Target, a bacterial dinitrogenase iron-molybdenum cofactor biosynthesis domain-containing protein: MILAIPIFGCEISPRFDCAREMMLFRVEGGKIVDQKTLPIIETNLLNRARILSALKVQQIICSGIDDFSVRMLNGMGIRVFPWVSGDAYQALKGFLAGMEPGSNPQGRSS

Starting binder, a 78-residue minibinder: GKIVEIKTFKGAPNLKIAIDFALRFFKEEAEIKGEELTLVESTPDETKKTYKAKTFILSYSIRKDGDKYEITIVTEER

Backbone model:
């Protein structure tokens, strides 16, 4: 699966709507098998969602996100996990650890 | 000053996360614009704060919305 995180430097950006970079991660068997950072300069919220859909993103970990973007992403089959902060890579590792079979997902927020 | 942007973010799970989010928002804005922020006003419960920079003002207000929190951020020109 492909997962995206909007970033500012190494950290999750507080703003999905204007983050200029996304980290994309390919995850297989609960492990990160590839990652890259892509610039996303587009500021139109619908077009930002379309770009992520075209990149085959299936899940987004982010901090703050507006309701319109959530609805557009969900409508494209992209699941949104908001209100996360800190280092993007560490946040992803914690997220993947919480997805283990039989795990009860608890408080993924800061 | 003239209001140039109002942003609303819904569903923060607790007040600490909402405040931390708003302050990170302000920090990122200040870094993008290359300006320093100075705290001008804060309510005792920290649900409202105003910061000023050389060319702009950032303020937030947080209200409880059911069992979650809503953050409103206002950007003004100086």
């Amino acid at each position: 699966m492909i997962l995206a995180i909007p970033i500012f430097g190494c950290e999750i950006s507080p703003r999905f709507d204007c983050a200029r970079e996304m980290m994309l991660f390919r995850v297989e068997g609960g492990k990160i098998v590839d990652q890259k950072t892509l610039p996303i300069i587009e500021t139109n919220l619908l077009n930002r969602a379309r770009i992520l859909s075209a990149l085959k993103v299936q899940q987004i970990i982010c901090s703050g996100i507006d309701d319109f973007s959530v609805r557009m992403l969900n409508g494209m089959g992209i699941r949104v996990f908001p209100w996360v902060s800190g280092d993007a890579y560490q946040a992803l590792k914690g997220f993947l650890a919480g997805m283990e079979p039989g795990s009860n997902p608890q408080g993924r927020s800061s | 000053g003239k209001i140039v942007e109002i942003k609303t973010f819904k569903g923060a799970p607790n007040l600490k996360i909402a405040i931390d989010f708003a302050l990170r928002f302000f920090k990122e804005e200040a870094e993008i614009k290359g300006e320093e922020l100075t705290l001008v006003e804060s309510t005792p419960d920290e649900t409202k704060k105003t910061y000023k920079a050389k060319t702009f003002i950032l303020s937030y207000s947080i209200r409880k919305d059911g069992d979650k929190y809503e953050i409103t951020i206002v950007t003004e020109e100086r």

The site on the target is made mostly of loops. F8, P14 and W83 offer nonpolar surface, S13 and the stretch from S63 to I65 offer hydrogen-bonding groups, and R15, D17, R20, D66 and D67 supply charge. The binder meets this surface mainly with its first strand and first helix. All structures and binding effects described here are computational predictions, with no experimental measurements behind them. Each trial makes one substitution in the incumbent, the best design up to that point, and is judged against it.

If I17S is engineered into the starting binder, the target is predicted to find it a much looser partner. I17, in the binder's first helix, only grazes the target's W83 and S109, and serine keeps no lasting contact. That seems too little to account for so large a drop, so isoleucine may also support the binder's own packing beside W83.

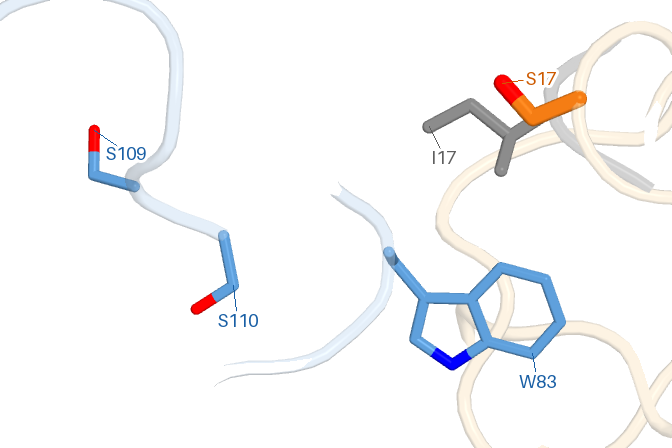
I17S beside the target's W83, S109 and S110, with the old side chain in gray, the new one in orange and target residues in blue. Only one of the repeated predictions is pictured each time, with dashes for its possible hydrogen bonds; the text counts only contacts that most of the models share.

The calculations indicate that K7G disfavors complex formation. K7, on the binder's first strand, forms a salt bridge with the target's D17 while lying near the like-charged R15. Glycine removes both the attraction and the repulsion. The net loss suggests that a side chain reaching D17 is useful, and glycine's flexibility may also loosen the strand.

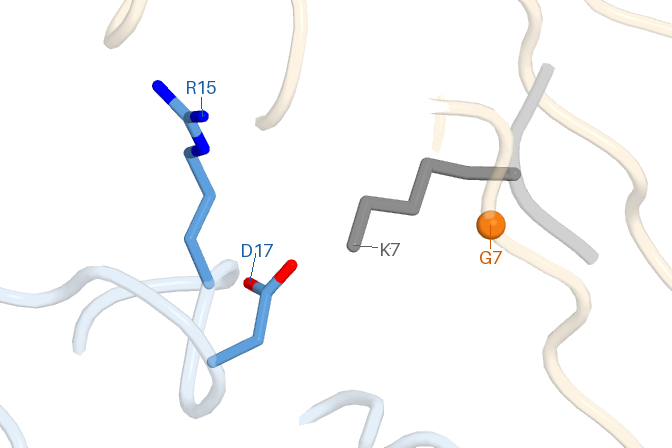
K7G with the target's R15 and D17.

The A12F variant looks, in the model, like a far worse binder than the incumbent. A12 ends the binder's first strand and rests against the target's W83. With phenylalanine there, no reliable arrangement of the complex emerges. A methyl group already in contact with the tryptophan probably leaves no space for a whole ring.

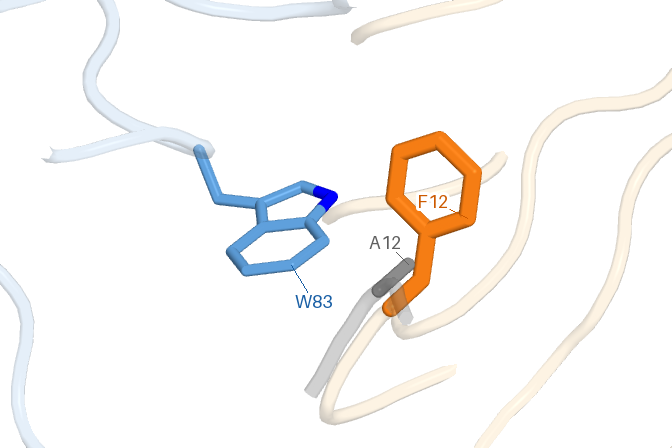
A12F with the target's W83.

The F9Y variant's predicted affinity is maintained. On the binder's first strand, tyrosine lies against the target's G64, I65 and W83 just as phenylalanine does, so the shared ring appears to do the work. The salt bridge from binder E5 to target R15 disappears without evident cost. With no gain, the starting design remains the incumbent.

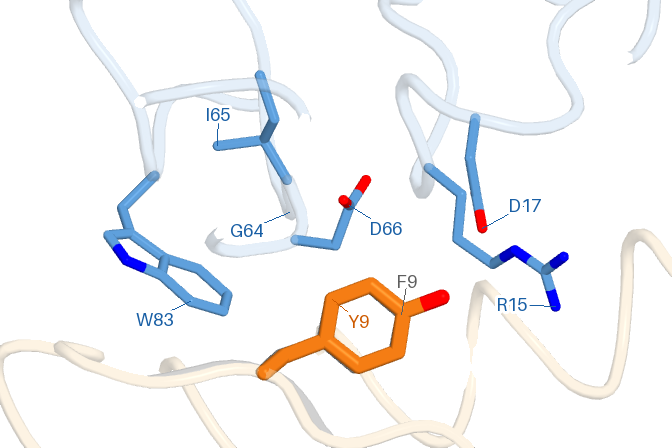
F9Y with the target's R15, D17, G64, I65, D66 and W83.

With I17N built in, the binder is expected to be a looser partner for the target. Asparagine still brushes the target's W83, though the light touch on S109 is gone. It is closer to isoleucine in size than serine is, which may be why the penalty is smaller, but neither polar residue matches the hydrophobic original.

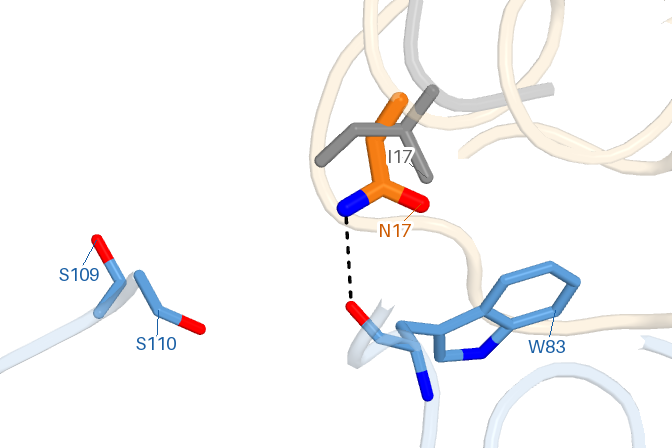
I17N with the target's W83, S109 and S110.

According to the calculations, E5D strongly disfavors complex formation. Aspartate keeps the charge on the binder's first strand but is one methylene shorter, and the salt bridge to the target's R15 is lost. R15 instead lies against binder E28 and pairs with it, and is no longer close to binder K7. Since F9Y sheds the same E5 bridge harmlessly, the contacts do not explain the size of this drop. Aspartate's poor fit to β-strands may contribute.

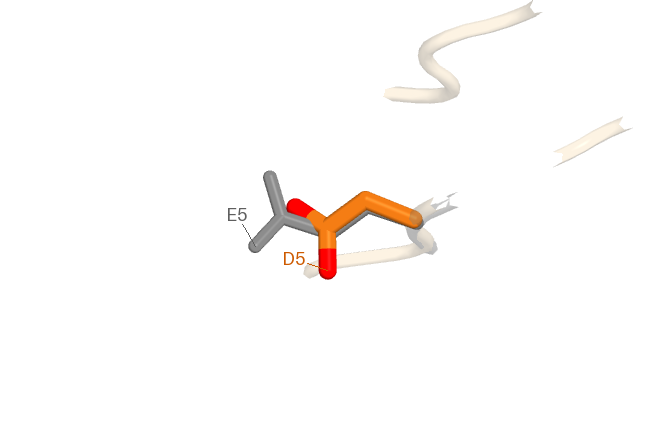
E5D, with the old binder laid onto the new pose and no target residue close enough to draw.

The F21H variant looks like a better binder than the incumbent in the prediction. F21, in the binder's first helix, sits against the target's P14, G64 and W83. Histidine keeps those contacts, adds S63, and hydrogen-bonds to both S63 and the backbone of G64. A flat ring with polar nitrogens plausibly suits a spot where nonpolar surface borders hydrogen-bonding groups.

The rest of the interface adjusts too. Binder F25 now reaches target P14, and binder K7 is no longer near the like-charged R15, while the E5 bridge to R15 and a backbone hydrogen bond from binder K10 to target W83 are lost. F21H is carried forward as the new incumbent.

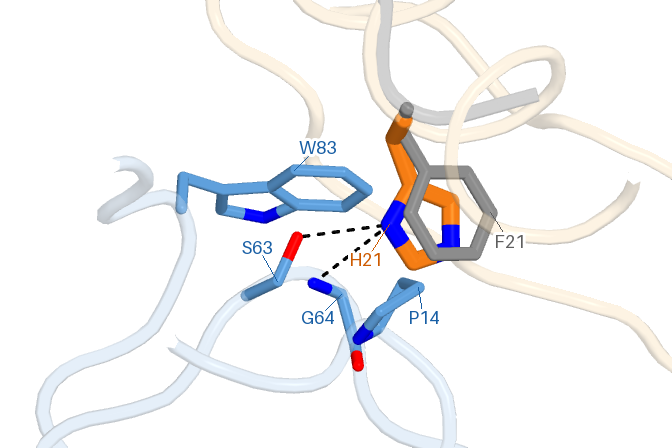
F21H with the target's P14, S63, G64 and W83.

When I17N is tried on this new background, predicted affinity decreases. Binder I17 now sits firmly against the target's W83, whereas asparagine only skims it. The same result on two backgrounds strengthens the inference that this position prefers a hydrophobic side chain.

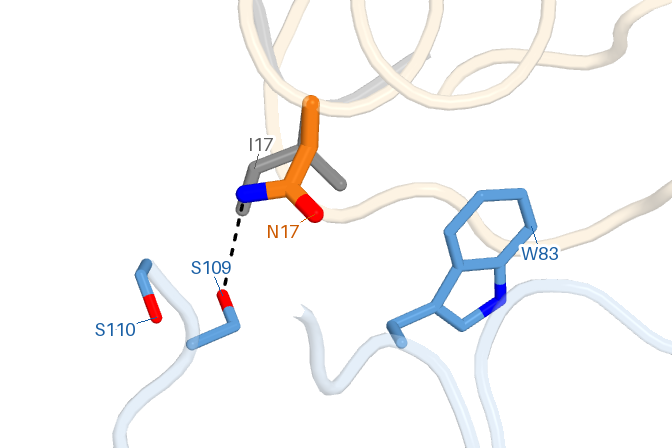
I17N in the H21 background, with the target's W83, S109 and S110.

If I32E is introduced, the target is predicted to find the binder a tighter partner. I32, in the binder's first helix, makes a nonpolar contact with the target's F8. Glutamate gives that up and forms salt bridges with the target's R15 and R20. A carboxylate within reach of these arginines appears to be worth more than the hydrophobic contact it replaces. The incumbent becomes F21H+I32E.

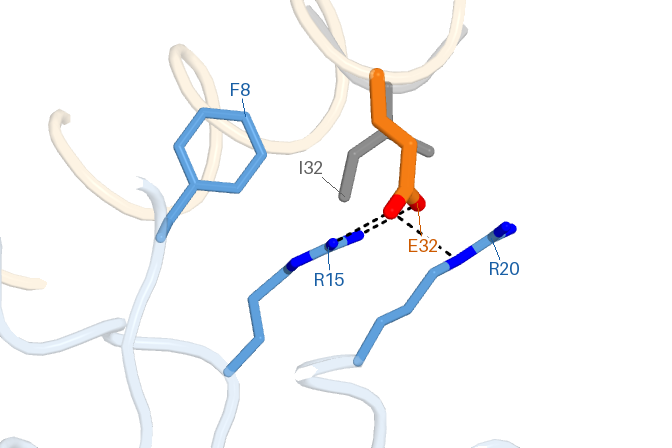
I32E with the target's F8, R15 and R20.

The calculations indicate that K7P weighs heavily against complex formation. The salt bridge to the target's D17 vanishes, and binder E5 ends up near that same acidic residue. Proline also lacks a backbone amide hydrogen and fits poorly within a strand, so distortion of the binder probably adds to the loss of contact.

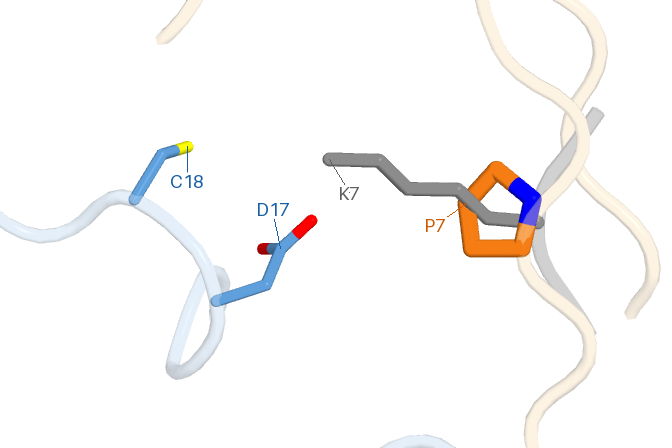
K7P with the target's D17 and C18.

The modelled A22H variant looks like a much worse binder than the incumbent. Neither alanine nor histidine at this position in the first helix holds a contact with the target. Yet the neighboring H21 loses its close fit against target S63, and binder E29 no longer lies along target R15. The effect is likely indirect, with the bulkier residue crowding the binder's interior and shifting the helix.

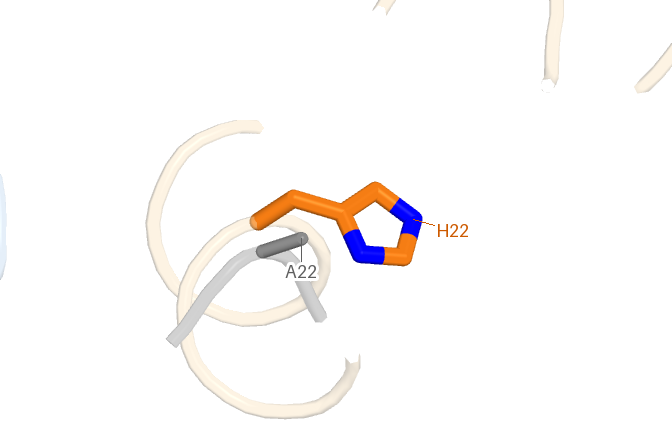
A22H, with no target residue close enough to draw.

The T72I variant's computed affinity is essentially unchanged. Position 72 lies on the binder's fifth strand, and neither residue engages the target. Both are β-branched and well suited to strands, which may explain the tolerance. The incumbent keeps T72.

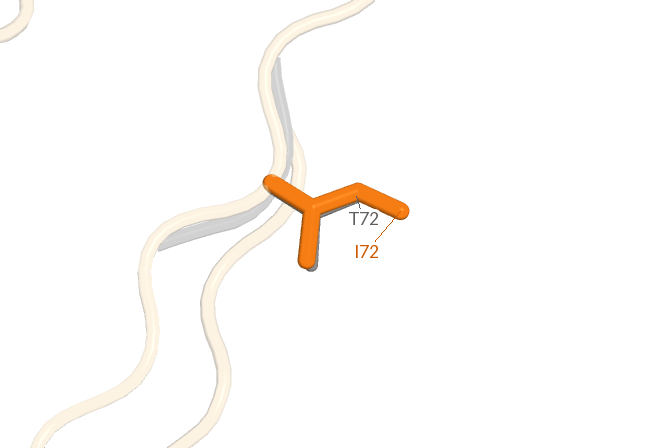
T72I, with no target residue near enough to be shown.

Engineering in F25L is predicted to give the target a far looser partner. F25, in the binder's first helix, lies against the target's P14 and R15, and with leucine the complex can no longer be modelled with confidence. Aromatic faces pair well with proline rings and arginine side chains. Leucine is also hydrophobic, but presumably lacks the broad, flat shape needed here.

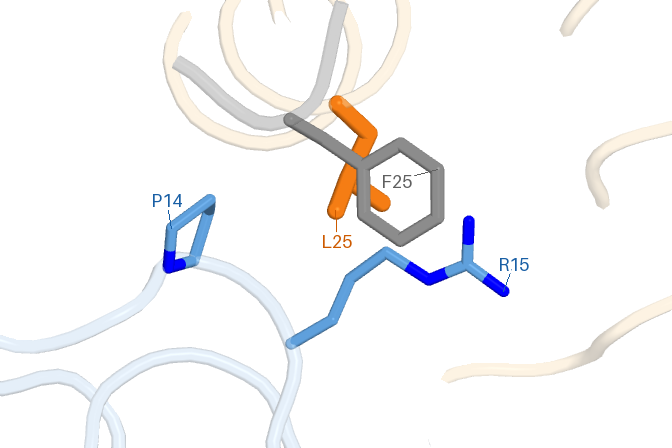
F25L with the target's P14 and R15.

In the calculations, K7Y strongly disfavors complex formation. Tyrosine touches the target's D17 but cannot form lysine's salt bridge. Binder H21 also loses its close fit against target S63, and binder E29 its packing along target R15. The rigid ring may be awkward to accommodate, though these contacts alone do not establish why the penalty is so large.

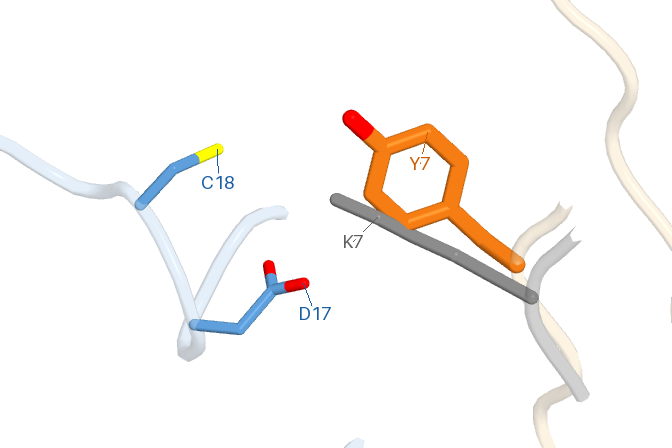
K7Y with the target's D17 and C18.

The K7L variant is predicted to be neither a better nor a worse binder than the incumbent. Leucine trades the salt bridge for packing against the target's D17 and D66. Further along the strand, binder T8 gains a backbone-to-backbone hydrogen bond with target D67, and binder F9 reaches D66. Against that, binder E5 approaches the like-charged D17, H21 loses its hydrogen bond and packing with target S63, and E29 loses its packing along R15.

A positive charge at position 7 is therefore not essential. Leucine gives up the same salt bridge as glycine, proline and tyrosine, but seems to compensate by letting the strand settle closer to the target. The incumbent retains K7.

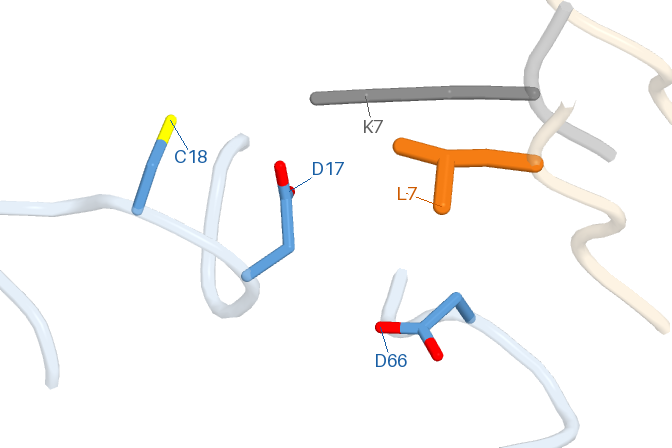
K7L with the target's D17, C18 and D66.

The H21S variant's predicted affinity falls sharply, and no dependable bound structure is found. Serine can form hydrogen bonds, but it is probably too short to reach the target's S63 and G64 while covering P14 and W83. Taken together, the three residues seen here suggest that the ring provides the basic fit and histidine's polar atoms improve on it.

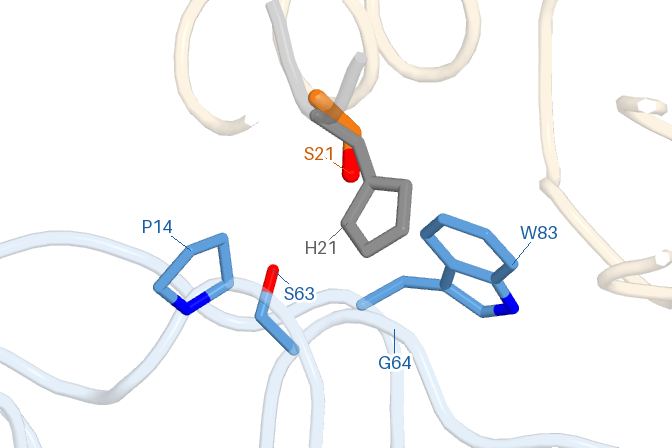
H21S with the target's P14, S63, G64 and W83.

If E31I is built in, the target is expected to find the binder an unchanged partner. Glutamate and isoleucine at this position in the first helix both rest against the target's F8. The contact apparently needs only some side-chain carbon, which either can supply, and E31 stays.

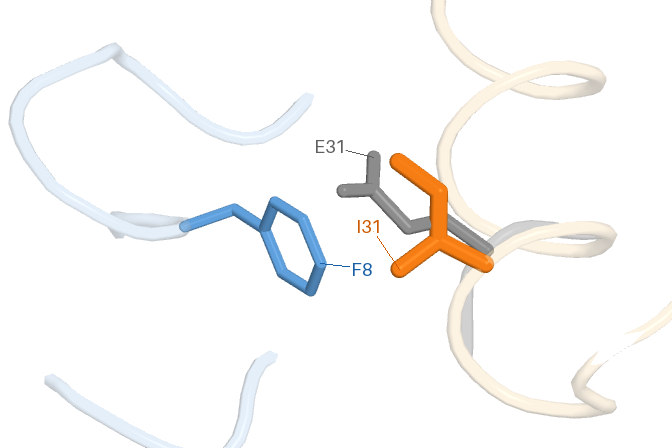
E31I with the target's F8.

The calculations indicate that K68F is neutral toward complex formation. Neither side chain, on the binder's fifth strand, keeps a contact with the target. Binder R24 loses its packing against target P14, with no clear effect. An aromatic ring seems to add nothing where it has no partner, and the substitution is not kept.

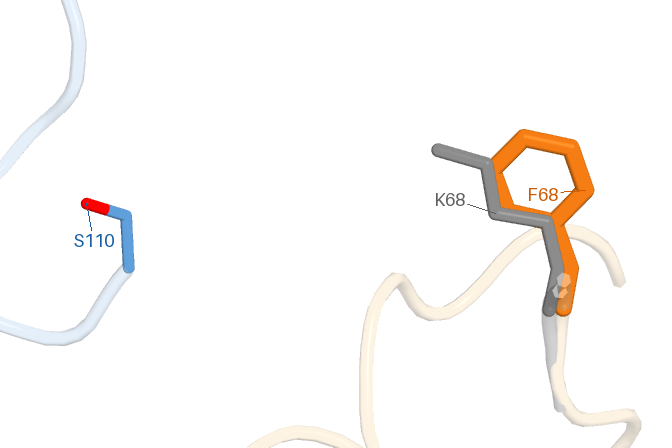
K68F with the target's S110.

The F25Y variant looks, by prediction, about as good a binder as the incumbent. Tyrosine preserves the contacts with the target's P14 and R15, and its hydroxyl brings no evident benefit. Set beside F25L, this supports the inference that the aromatic ring is what matters. F25 is retained.

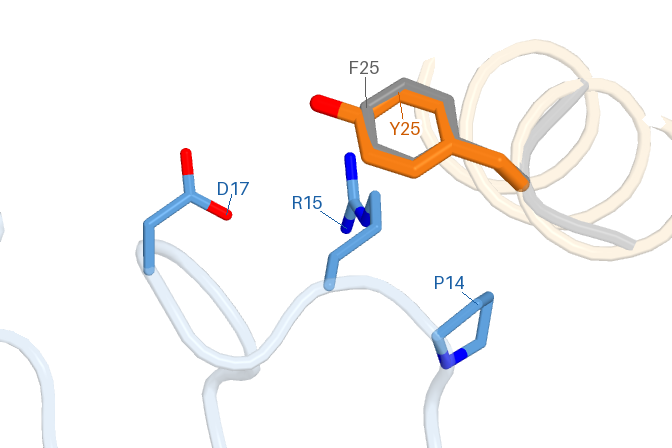
F25Y with the target's P14, R15 and D17.

The best design overall is F21H+I32E, which has a confidently modelled interface and is predicted to bind far better than the starting design: GKIVEIKTFKGAPNLKIAIDHALRFFKEEAEEKGEELTLVESTPDETKKTYKAKTFILSYSIRKDGDKYEITIVTEER

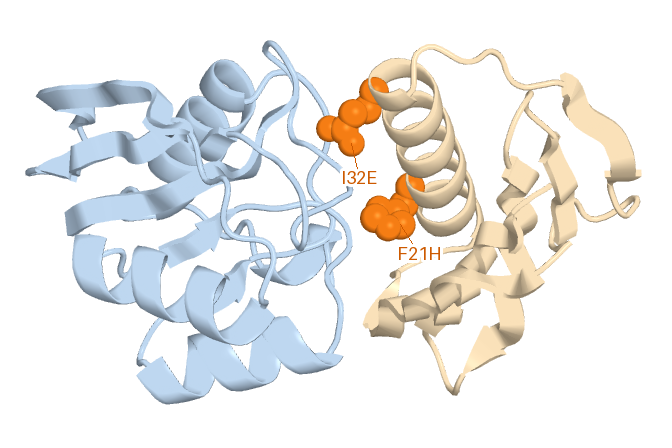
The whole final complex, with the target in pale blue, the binder in pale orange and the side chains that differ from the start as orange spheres.

Against this target, the predictions favor a binder that surrounds W83 with closely fitted nonpolar groups: an aromatic ring at binder position 9, a small residue at 12 and a hydrophobic one at 17. Binder P13 and I71 complete that patch, and G11 adds a backbone hydrogen bond, though these positions are untested. On the helix, position 21 does best with histidine, which covers the target's P14 and W83 while hydrogen-bonding to S63 and G64. Position 25 calls for phenylalanine or tyrosine against the target's P14 and R15.

Around this center, the predictions favor complementary charge. Glutamate at binder position 32 reaches the target's R15 and R20, joining E28 and E29 around R15. Binder K7 and K10 pair with the target's D17 and D67, although leucine serves about as well at 7. Positions 31, 68 and 72 accept the hydrophobic replacements tried but gain nothing from them. The changes to avoid are bulky rings at 12 or 22, small polar residues at 17, loss of the ring at 21 or 25, aspartate at 5, and glycine, proline or tyrosine at 7.